A helix lying beside a β-strand poses a double problem for a binder. The helix presents side chains that must be matched in shape and polarity, while the strand offers backbone groups whose hydrogen bonds demand close alignment. The target here, a ubiquitin-like domain-containing protein from Stentor coeruleus, presented such a site to a nanobody. All structures and binding outcomes described here were predicted by computation, and none was measured in an experiment.

Target sequence: MEIRIQPSEYFMSDPFTISVPYTETLENTFYTITLTLNNYQVKEMNLFYKGRKLGPMNAKLNTFGLSDGETVELRKASSSCCVLI

Starting nanobody: QVQLQESGGGLVQPGGSLRLSCAASGSDSIFDGMGWYRQPPGKQREWVATITSILIAAYADSVKGRFAISRDNAKNTVYLQMNDLKPEDTAVYYCNAVLNGRQSWGQGTQVTVSS

A model of the two together, with the target as the first chain:
């Protein structure tokens, strides 16, 4: 399964694609993102799909209803003051 | 002291293929990530692809579907299969390895795509 990651401006990155089994954990997905972006830790990151924050970390990606080629948003964690939605 | 050595660069015509290799020495550890960056002429270094120790790969949009990254953990070696090469792929390609948040870099190998 290929998932496109759309980072927010905080991460200063263009979109990129991760090739993962759909049974892969959210934790290992974040691990891969940290090795792609290099300057950020998992605690700074949240993933959103169709406006829903993904979790917990031990959940498998297939529990979120993700399909091949879908986009997941990477947003800055702990930015509570500016969240309007 | 970690040392990374790239090989496999060269001159190729548009639509051609090259395979880059990068071997790590000076460390007994399996790197958390290994990958490739490139620096086109007159431009800043840009990320190309990364592969984790558990063999999960990530790609920049510009190379997705044309490039394939792989690694051999036993040899501490990362590979980049580059297919359907375009003039825009002309760059110095740098190997990168990450261990415990610390990055190591190779000296680079030139890839030139020209008709």
């Amino acid at each position: 399964m290929e998932i496109r990651i759309q980072p927010s401006e905080y991460f200063m990155s263009d979109p990129f694609t991760i090739s993962v089994p759909y049974t892969e954990t959210l934790e290992n997905t974040f691990y891969t993102i940290t090795l792609t972006l290099n300057n950020y830790q998992v605690k700074e990151m949240n993933l959103f799909y169709k406006g829903r924050k993904l979790g917990p970390m031990n959940a498998k990606l297939n529990t979120f209803g993700l399909s091949d080629g879908e986009t997941v948003e990477l947003r800055k964690a702990s930015s509570s003051c500016c969240v309007l939605i | 002291q970690v040392q990374l050595q790239e090989s496999g660069g060269g001159l190729v015509q548009p639509g051609g293929s090259l395979r880059l290799s990068c071997a790590a020495s000076g460390s007994d550890s399996i790197f958390d990530g290994m990958g490739w960056y490139r620096q086109p002429p007159g431009k800043q270094r840009e990320w190309v692809a990364t592969i984790t120790s558990i063999l999960i790969a990530a790609y920049a949009d510009s190379v997705k579907g044309r490039f394939a990254i792989s690694r051999d953990n036993a040899k501490n070696t990362v590979y980049l299969q580059m297919n359907d090469l375009k003039p825009e792929d002309t760059a110095v390609y740098y190997c990168n390895a990450v261990l415990n948040g610390r990055q190591s870099w190779g000296q680079g190998t030139q890839v030139t795509v020209s008709s």

Residues are numbered sequentially along each chain, without an antibody numbering scheme. In the starting model, the nanobody's three binding loops, CDR1, CDR2 and CDR3, converged on the target helix around L35, and CDR2 also followed the target strand at T17 and S19. Each candidate was made from, and compared with, the working design, meaning the best one so far.

## Candidate 1: T52V

T52V, in CDR2, was predicted to impair binding severely. The binder's T52 had rested against Y31, T32 and L35 of the target helix, and with valine no reliable binding arrangement emerged. Valine is about the size of threonine but has a methyl in place of the hydroxyl, which suggested that the hydroxyl mattered, perhaps to the shape of the loop.

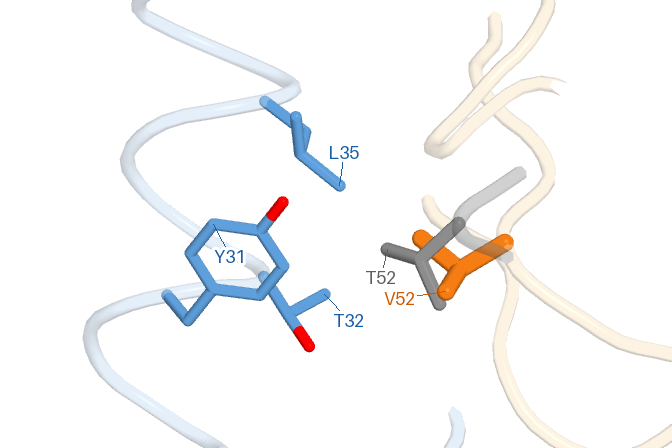
T52V is shown beside target Y31, T32 and L35, with the old side chain gray, the new one orange and target residues blue. Only one of the repeated predictions is pictured each time, with dashes for its possible hydrogen bonds; the text counts only contacts that most of the models share.

## Candidate 2: D32M/S53L

With D32M/S53L, the modelled interaction became much weaker. The binder's D32, in CDR1, had touched target L35 and hydrogen-bonded to Y31 through both backbone and side chain, while S53 only grazed Y31. The variant could not be placed with confidence. Losing polar partners for the tyrosine was a plausible cost, although the mutations were not tested apart.

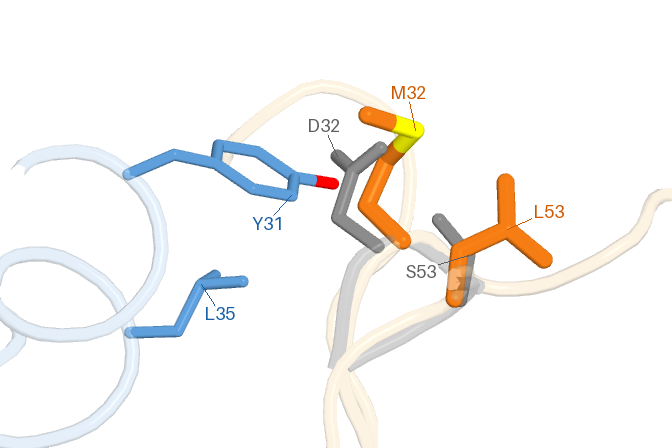
D32M/S53L is laid onto the earlier design's pose beside target Y31 and L35.

## Candidate 3: I56S

The I56S variant was predicted to bind more weakly. In CDR2, I56 had lain against target V20, E24 and T32, between strand and helix. The serine variant's position was uncertain, but so small and polar a side chain probably left that surface poorly covered.

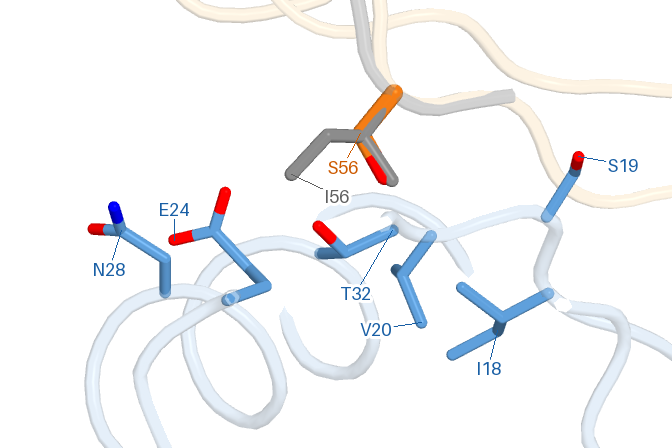
I56S is superimposed on the earlier pose near target V20, E24, N28 and T32.

## Candidate 4: S53E

The predicted effect of S53E was positive. Where serine had scarcely reached target Y31, glutamate lay against it and formed a hydrogen bond, although the binder's D32 lost its backbone hydrogen bond to the same tyrosine. A longer side chain with an acceptor at its tip apparently more than repaid that loss. This candidate became the working design.

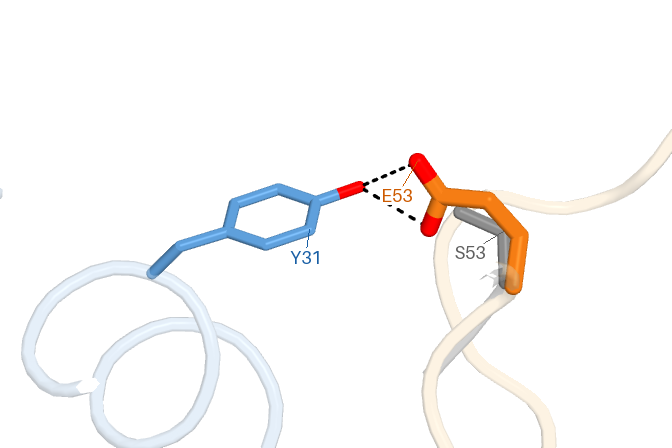
S53E is shown with target Y31.

## Candidate 5: T50S/I56L

T50S/I56L weakened the modelled interaction greatly. The binder's T50 had contacted target L35, and I56 had covered V20, E24 and T32, but the variant gave no dependable complex. Removing a methyl group beside L35 or moving the branch point at position 56 could each have disturbed the fit.

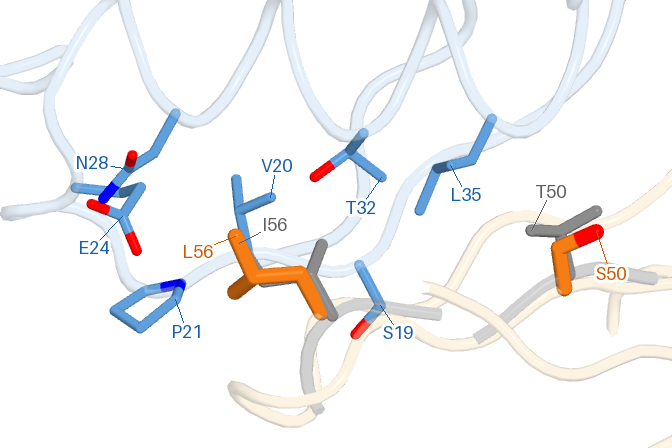
T50S/I56L is shown among target V20, E24, N28, T32 and L35.

## Candidate 6: T50V/A57L

Much weaker binding was predicted for T50V/A57L. Beforehand, the binder's T50 had met target L35, and the backbone of A57 had paired with that of target S19. No convincing arrangement was found afterwards, so the lost hydroxyl at 50 and the added bulk at 57 both remained possible causes.

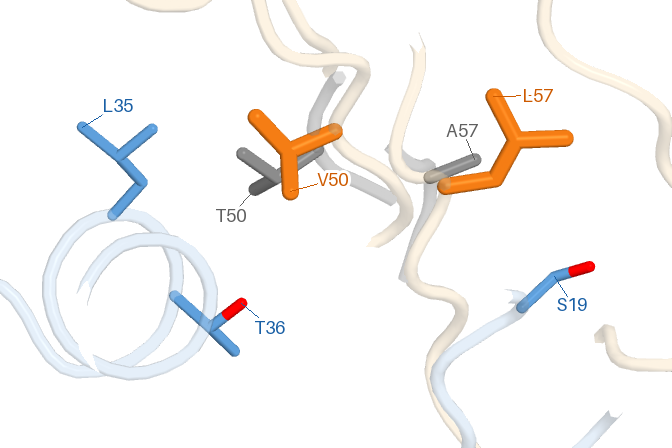
T50V/A57L appears beside target S19, L35 and T36.

## Candidate 7: T52R

T52R had a strongly negative predicted effect. In the working design, T52 sat against target T32 and L35, whereas the arginine variant had no well-defined placement. A long, charged side chain was probably hard to accommodate so close to the helix.

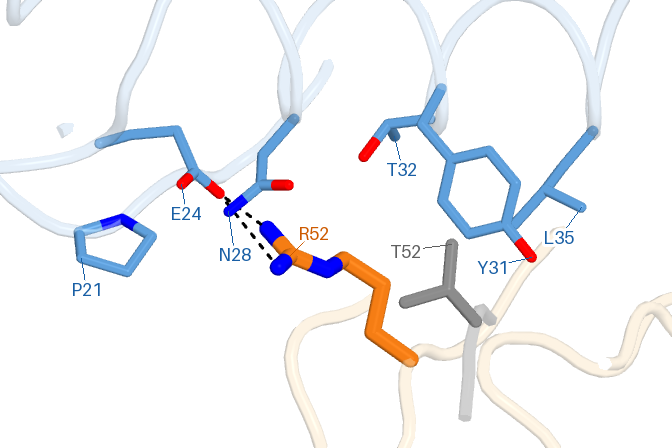
T52R is shown with target E24, N28, Y31, T32 and L35.

## Candidate 8: A57S/Y59L

A57S/Y59L was predicted to improve binding, and both mutations were carried forward. Binder positions 57 and 59 kept their backbone hydrogen bonds to the backbones of target S19 and T17, and the framework residue D61 gained a hydrogen bond to T17. The new side chains may have let this segment settle better along the strand, but neither could be credited alone.

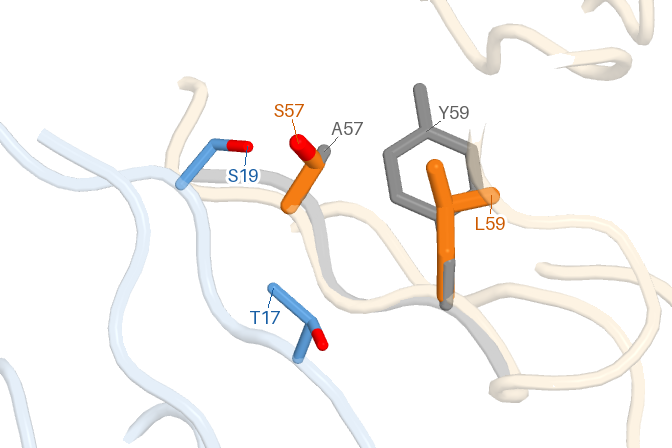
A57S/Y59L is shown alongside target T17 and S19.

## Candidate 9: I56L/L59M

The modelled interaction grew stronger with I56L/L59M, which became the working design. Like the isoleucine before it, L56 contacted target V20, E24, N28 and T32, and M59 preserved the backbone pairing with T17. The binder's A58 newly touched target T36, hinting at a small adjustment in fit from either mutation. Since leucine was acceptable here, T50S became the likelier culprit in candidate 5, although the surrounding sequence differed.

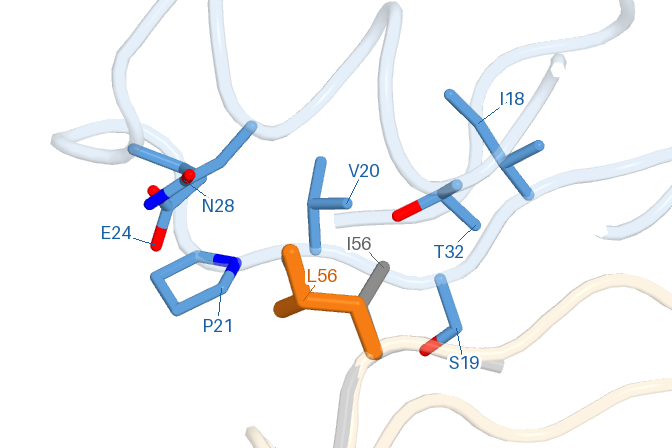
I56L is shown among target V20, E24, N28 and T32.

## Candidate 10: T52N/V98F

T52N/V98F was predicted to bind far more weakly. N52 still reached target Y31 and L35 but no longer T32, while F98 in CDR3 met L35 as valine had. Elsewhere, the binder's D32 and A58 lost touch with target L35 and T36 respectively, and framework Y37 lost its hydrogen bond to target N38. Such scattered losses suggested that one or both mutations had shifted the binder on the helix.

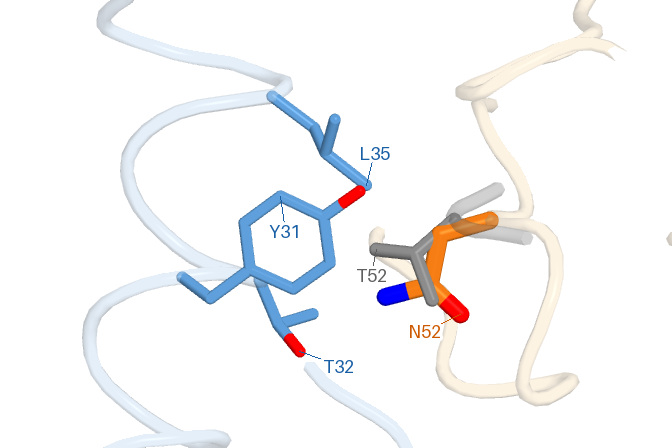
T52N appears with target Y31, T32 and L35.

## Candidate 11: L56I/S57A

Restoring two starting residues with L56I/S57A had a large negative effect on predicted binding. I56 retained contact with target E24 and T32 but lacked leucine's contacts with V20 and N28. Position 57 kept its backbone bond to target S19, while A58 parted from target T36. Leucine seemed to fill the space better in this setting, though the serine hydroxyl may also have contributed.

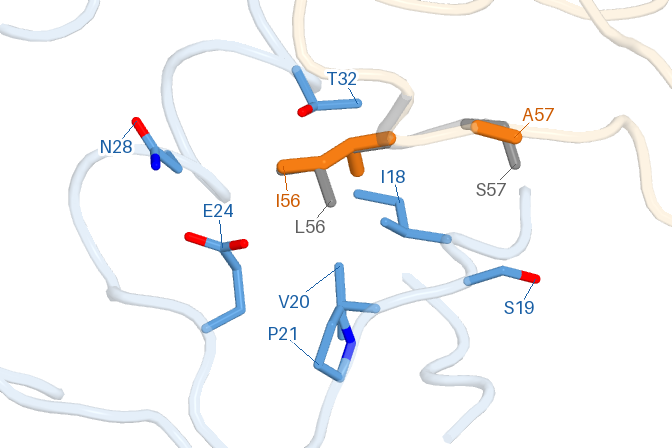
L56I/S57A is shown near target S19, V20, E24, N28 and T32.

## Candidate 12: T52H/S57A

For T52H/S57A, the modelled interaction was far weaker. The binder's T52 had fitted against target Y31, T32 and L35, and S57 had paired with S19, but the variant's contacts could not be established. A poorly fitting histidine ring would agree with the other replacements of T52, although S57A had also been part of candidate 11.

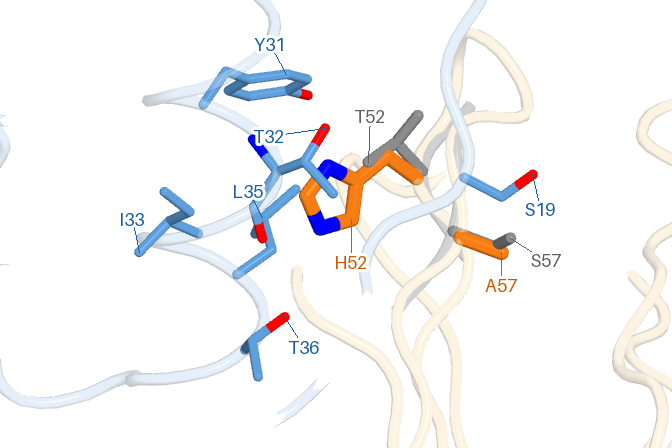
T52H/S57A is laid onto the earlier pose near target S19, Y31, T32 and L35.

## Candidate 13: A58N

A58N was predicted to impair binding sharply. The binder's A58 had touched target T36 from between the two strand-pairing residues, and the asparagine variant yielded no trustworthy complex. Its larger, polar side chain probably lacked room or hydrogen-bond partners there.

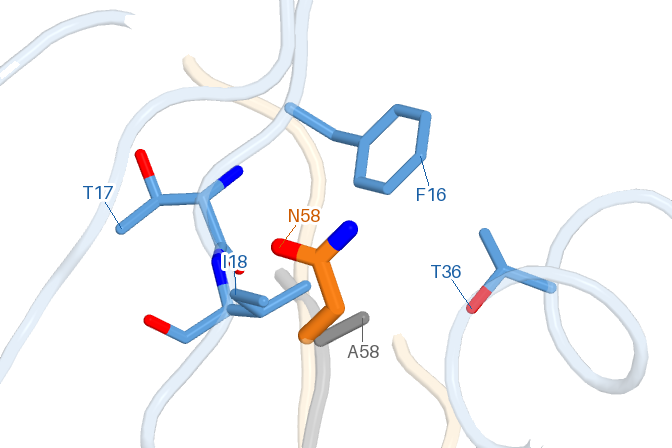
A58N is superimposed on the earlier pose beside target F16, T17, I18 and T36.

## Candidate 14: I54T/L56F

The I54T/L56F variant was expected to bind much more weakly. In CDR2, I54 had leaned on target N28, and L56 had spanned V20, E24, N28 and T32. With the new placement unresolved, either reduced nonpolar surface at 54 or a rigid ring at 56 could have been responsible.

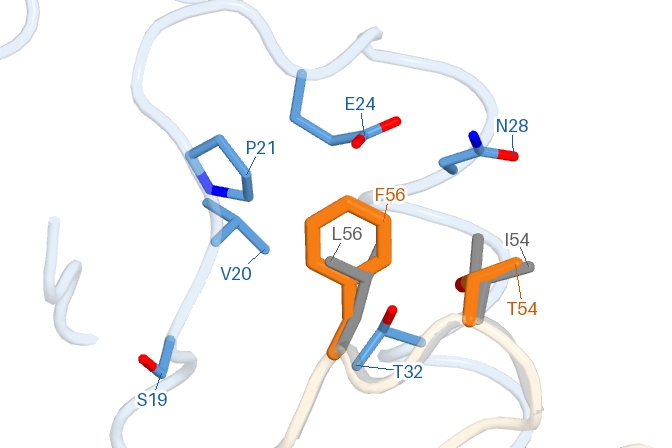
I54T/L56F is overlaid on the earlier pose with target V20, E24, N28 and T32.

## Candidate 15: I54T/M59Y

I54T/M59Y made the modelled interaction much weaker. The binder's I54 had contacted target N28 and M59 had paired with T17, but the variant could not be positioned reliably. Tyrosine at 59 had supported the same pairing in the starting design, so suspicion fell on I54T, though it was never tested alone.

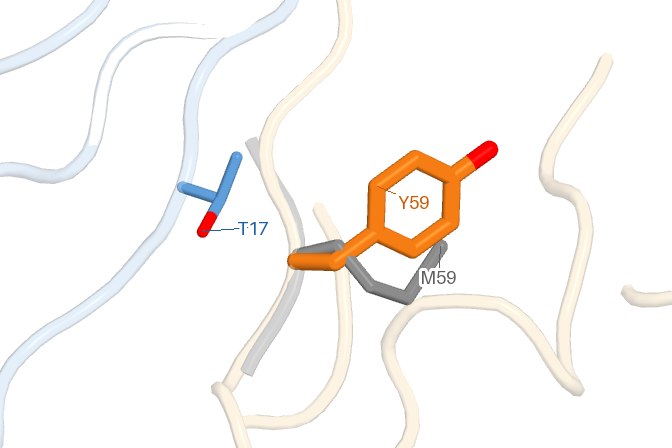
M59Y is shown beside target T17.

## Candidate 16: E53Y/S57L

The predicted effect of E53Y/S57L was strongly negative. Y53 lay against target Y31 without glutamate's hydrogen bond, while the binder's D32 regained its hydrogen bonds to Y31. L57 kept the backbone bond to target S19 and added packing against it. These contacts did not readily explain so large a decline.

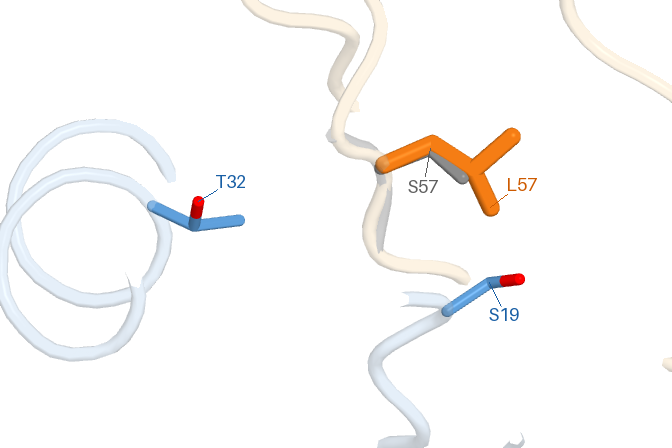
S57L appears with target S19 and T32.

## Candidate 17: G33D

G33D, in CDR1, was predicted to weaken binding greatly. The glycine had only brushed target L35, and the aspartate variant had no credible placement. A charge beside that nonpolar leucine, or simply the presence of a side chain, may have been the obstacle.

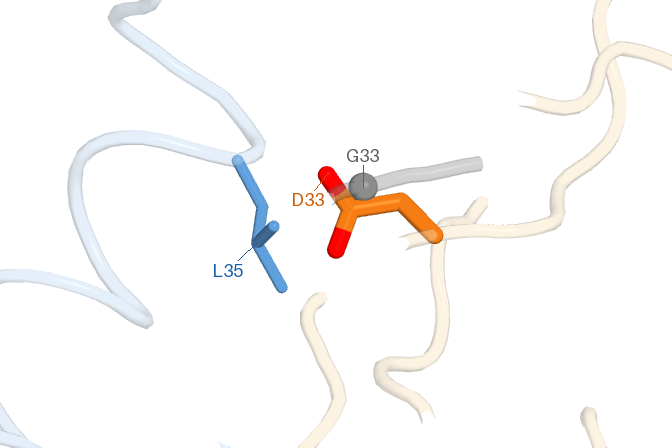
G33D is shown next to target L35.

## Candidate 18: G33P

With G33P, the nanobody was predicted to bind far more weakly. Glycine's glancing contact with target L35 gave way to an uncertain complex. Because proline is uncharged, crowding or restricted backbone geometry offered a better common explanation for this position than charge.

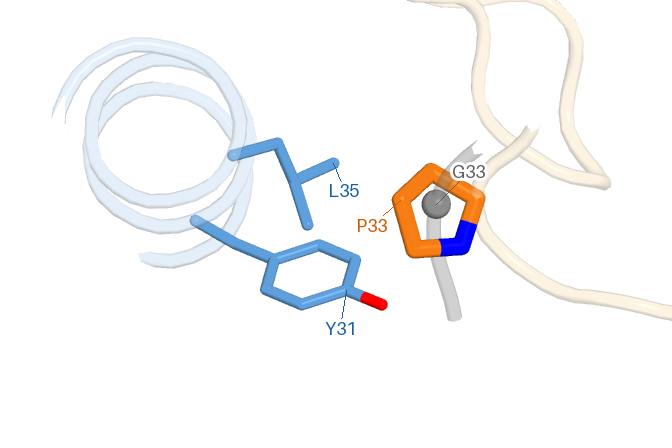
G33P is shown with target Y31 and L35.

## Candidate 19: G33E/L56F

G33E/L56F impaired predicted binding severely. The binder's G33 had lain close to target L35, and L56 against V20, E24, N28 and T32, but no reliable arrangement survived the change. The result fitted a need for glycine at 33, although phenylalanine at 56 may have added its own cost.

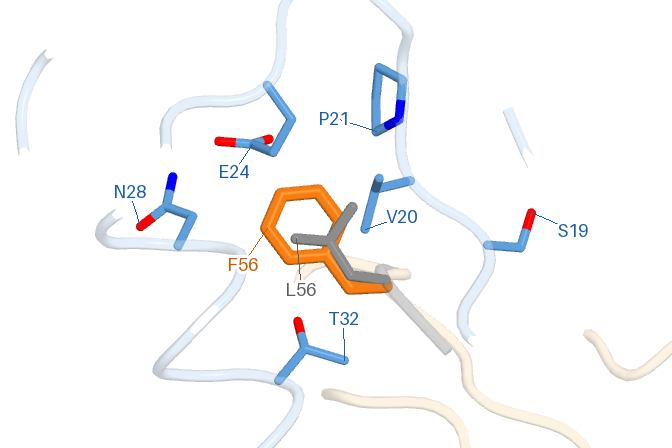
L56F appears among target V20, E24, N28 and T32.

## The resulting design

Candidate 9 was the best design overall. It carried S53E/I56L/A57S/Y59M relative to the starting nanobody and was predicted to bind much more tightly.

Final nanobody: QVQLQESGGGLVQPGGSLRLSCAASGSDSIFDGMGWYRQPPGKQREWVATITEILLSAMADSVKGRFAISRDNAKNTVYLQMNDLKPEDTAVYYCNAVLNGRQSWGQGTQVTVSS

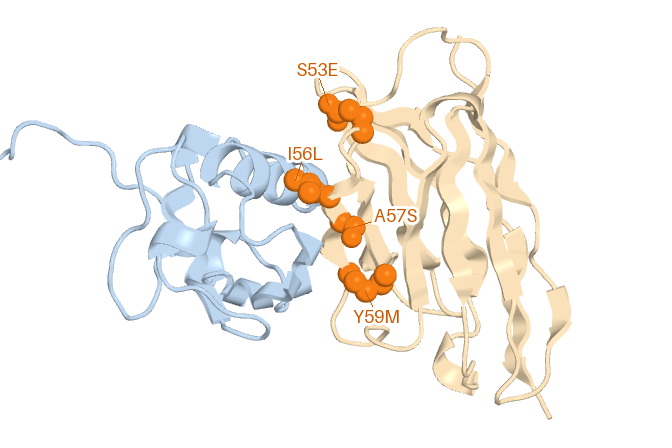
The whole final complex is shown with the target pale blue, the binder pale orange and the side chains of S53E/I56L/A57S/Y59M as orange spheres.

## What the predictions favored

On the helix, the predictions favored a close fit around target L35, supplied by binder D32, T50, T52 and V98, with glycine at 33. Target Y31 was best served by glutamate at 53, which offered both packing and a hydrogen bond and was the only gain traced to a single mutation. Aliphatic side chains suited the neighboring surface, with I54 against target N28, L56 between helix and strand, and the small A58 against target T36.

Along the strand, the favored design paired the backbones of binder positions 57 and 59 with target S19 and T17. Serine and methionine occupied these positions, though their separate contributions were unresolved. Several supporting residues were never varied: binder W47 lay against target F16 and T36, D61 and K64 formed salt bridges with target R4 and E2, and Y37 and Q103 hydrogen-bonded to target N38.

The predictions argued most directly against replacing the binder's G33 or T52, or placing serine at 56 or asparagine at 58. Paired mutations gave less certain warnings against changing D32, T50 or I54, and against aromatic rings at 53, 56 or 98 or leucine at 57. Overall, they favored compact side chains close to the helix, a polar partner long enough to reach its tyrosine, and an undisturbed backbone pairing along the strand.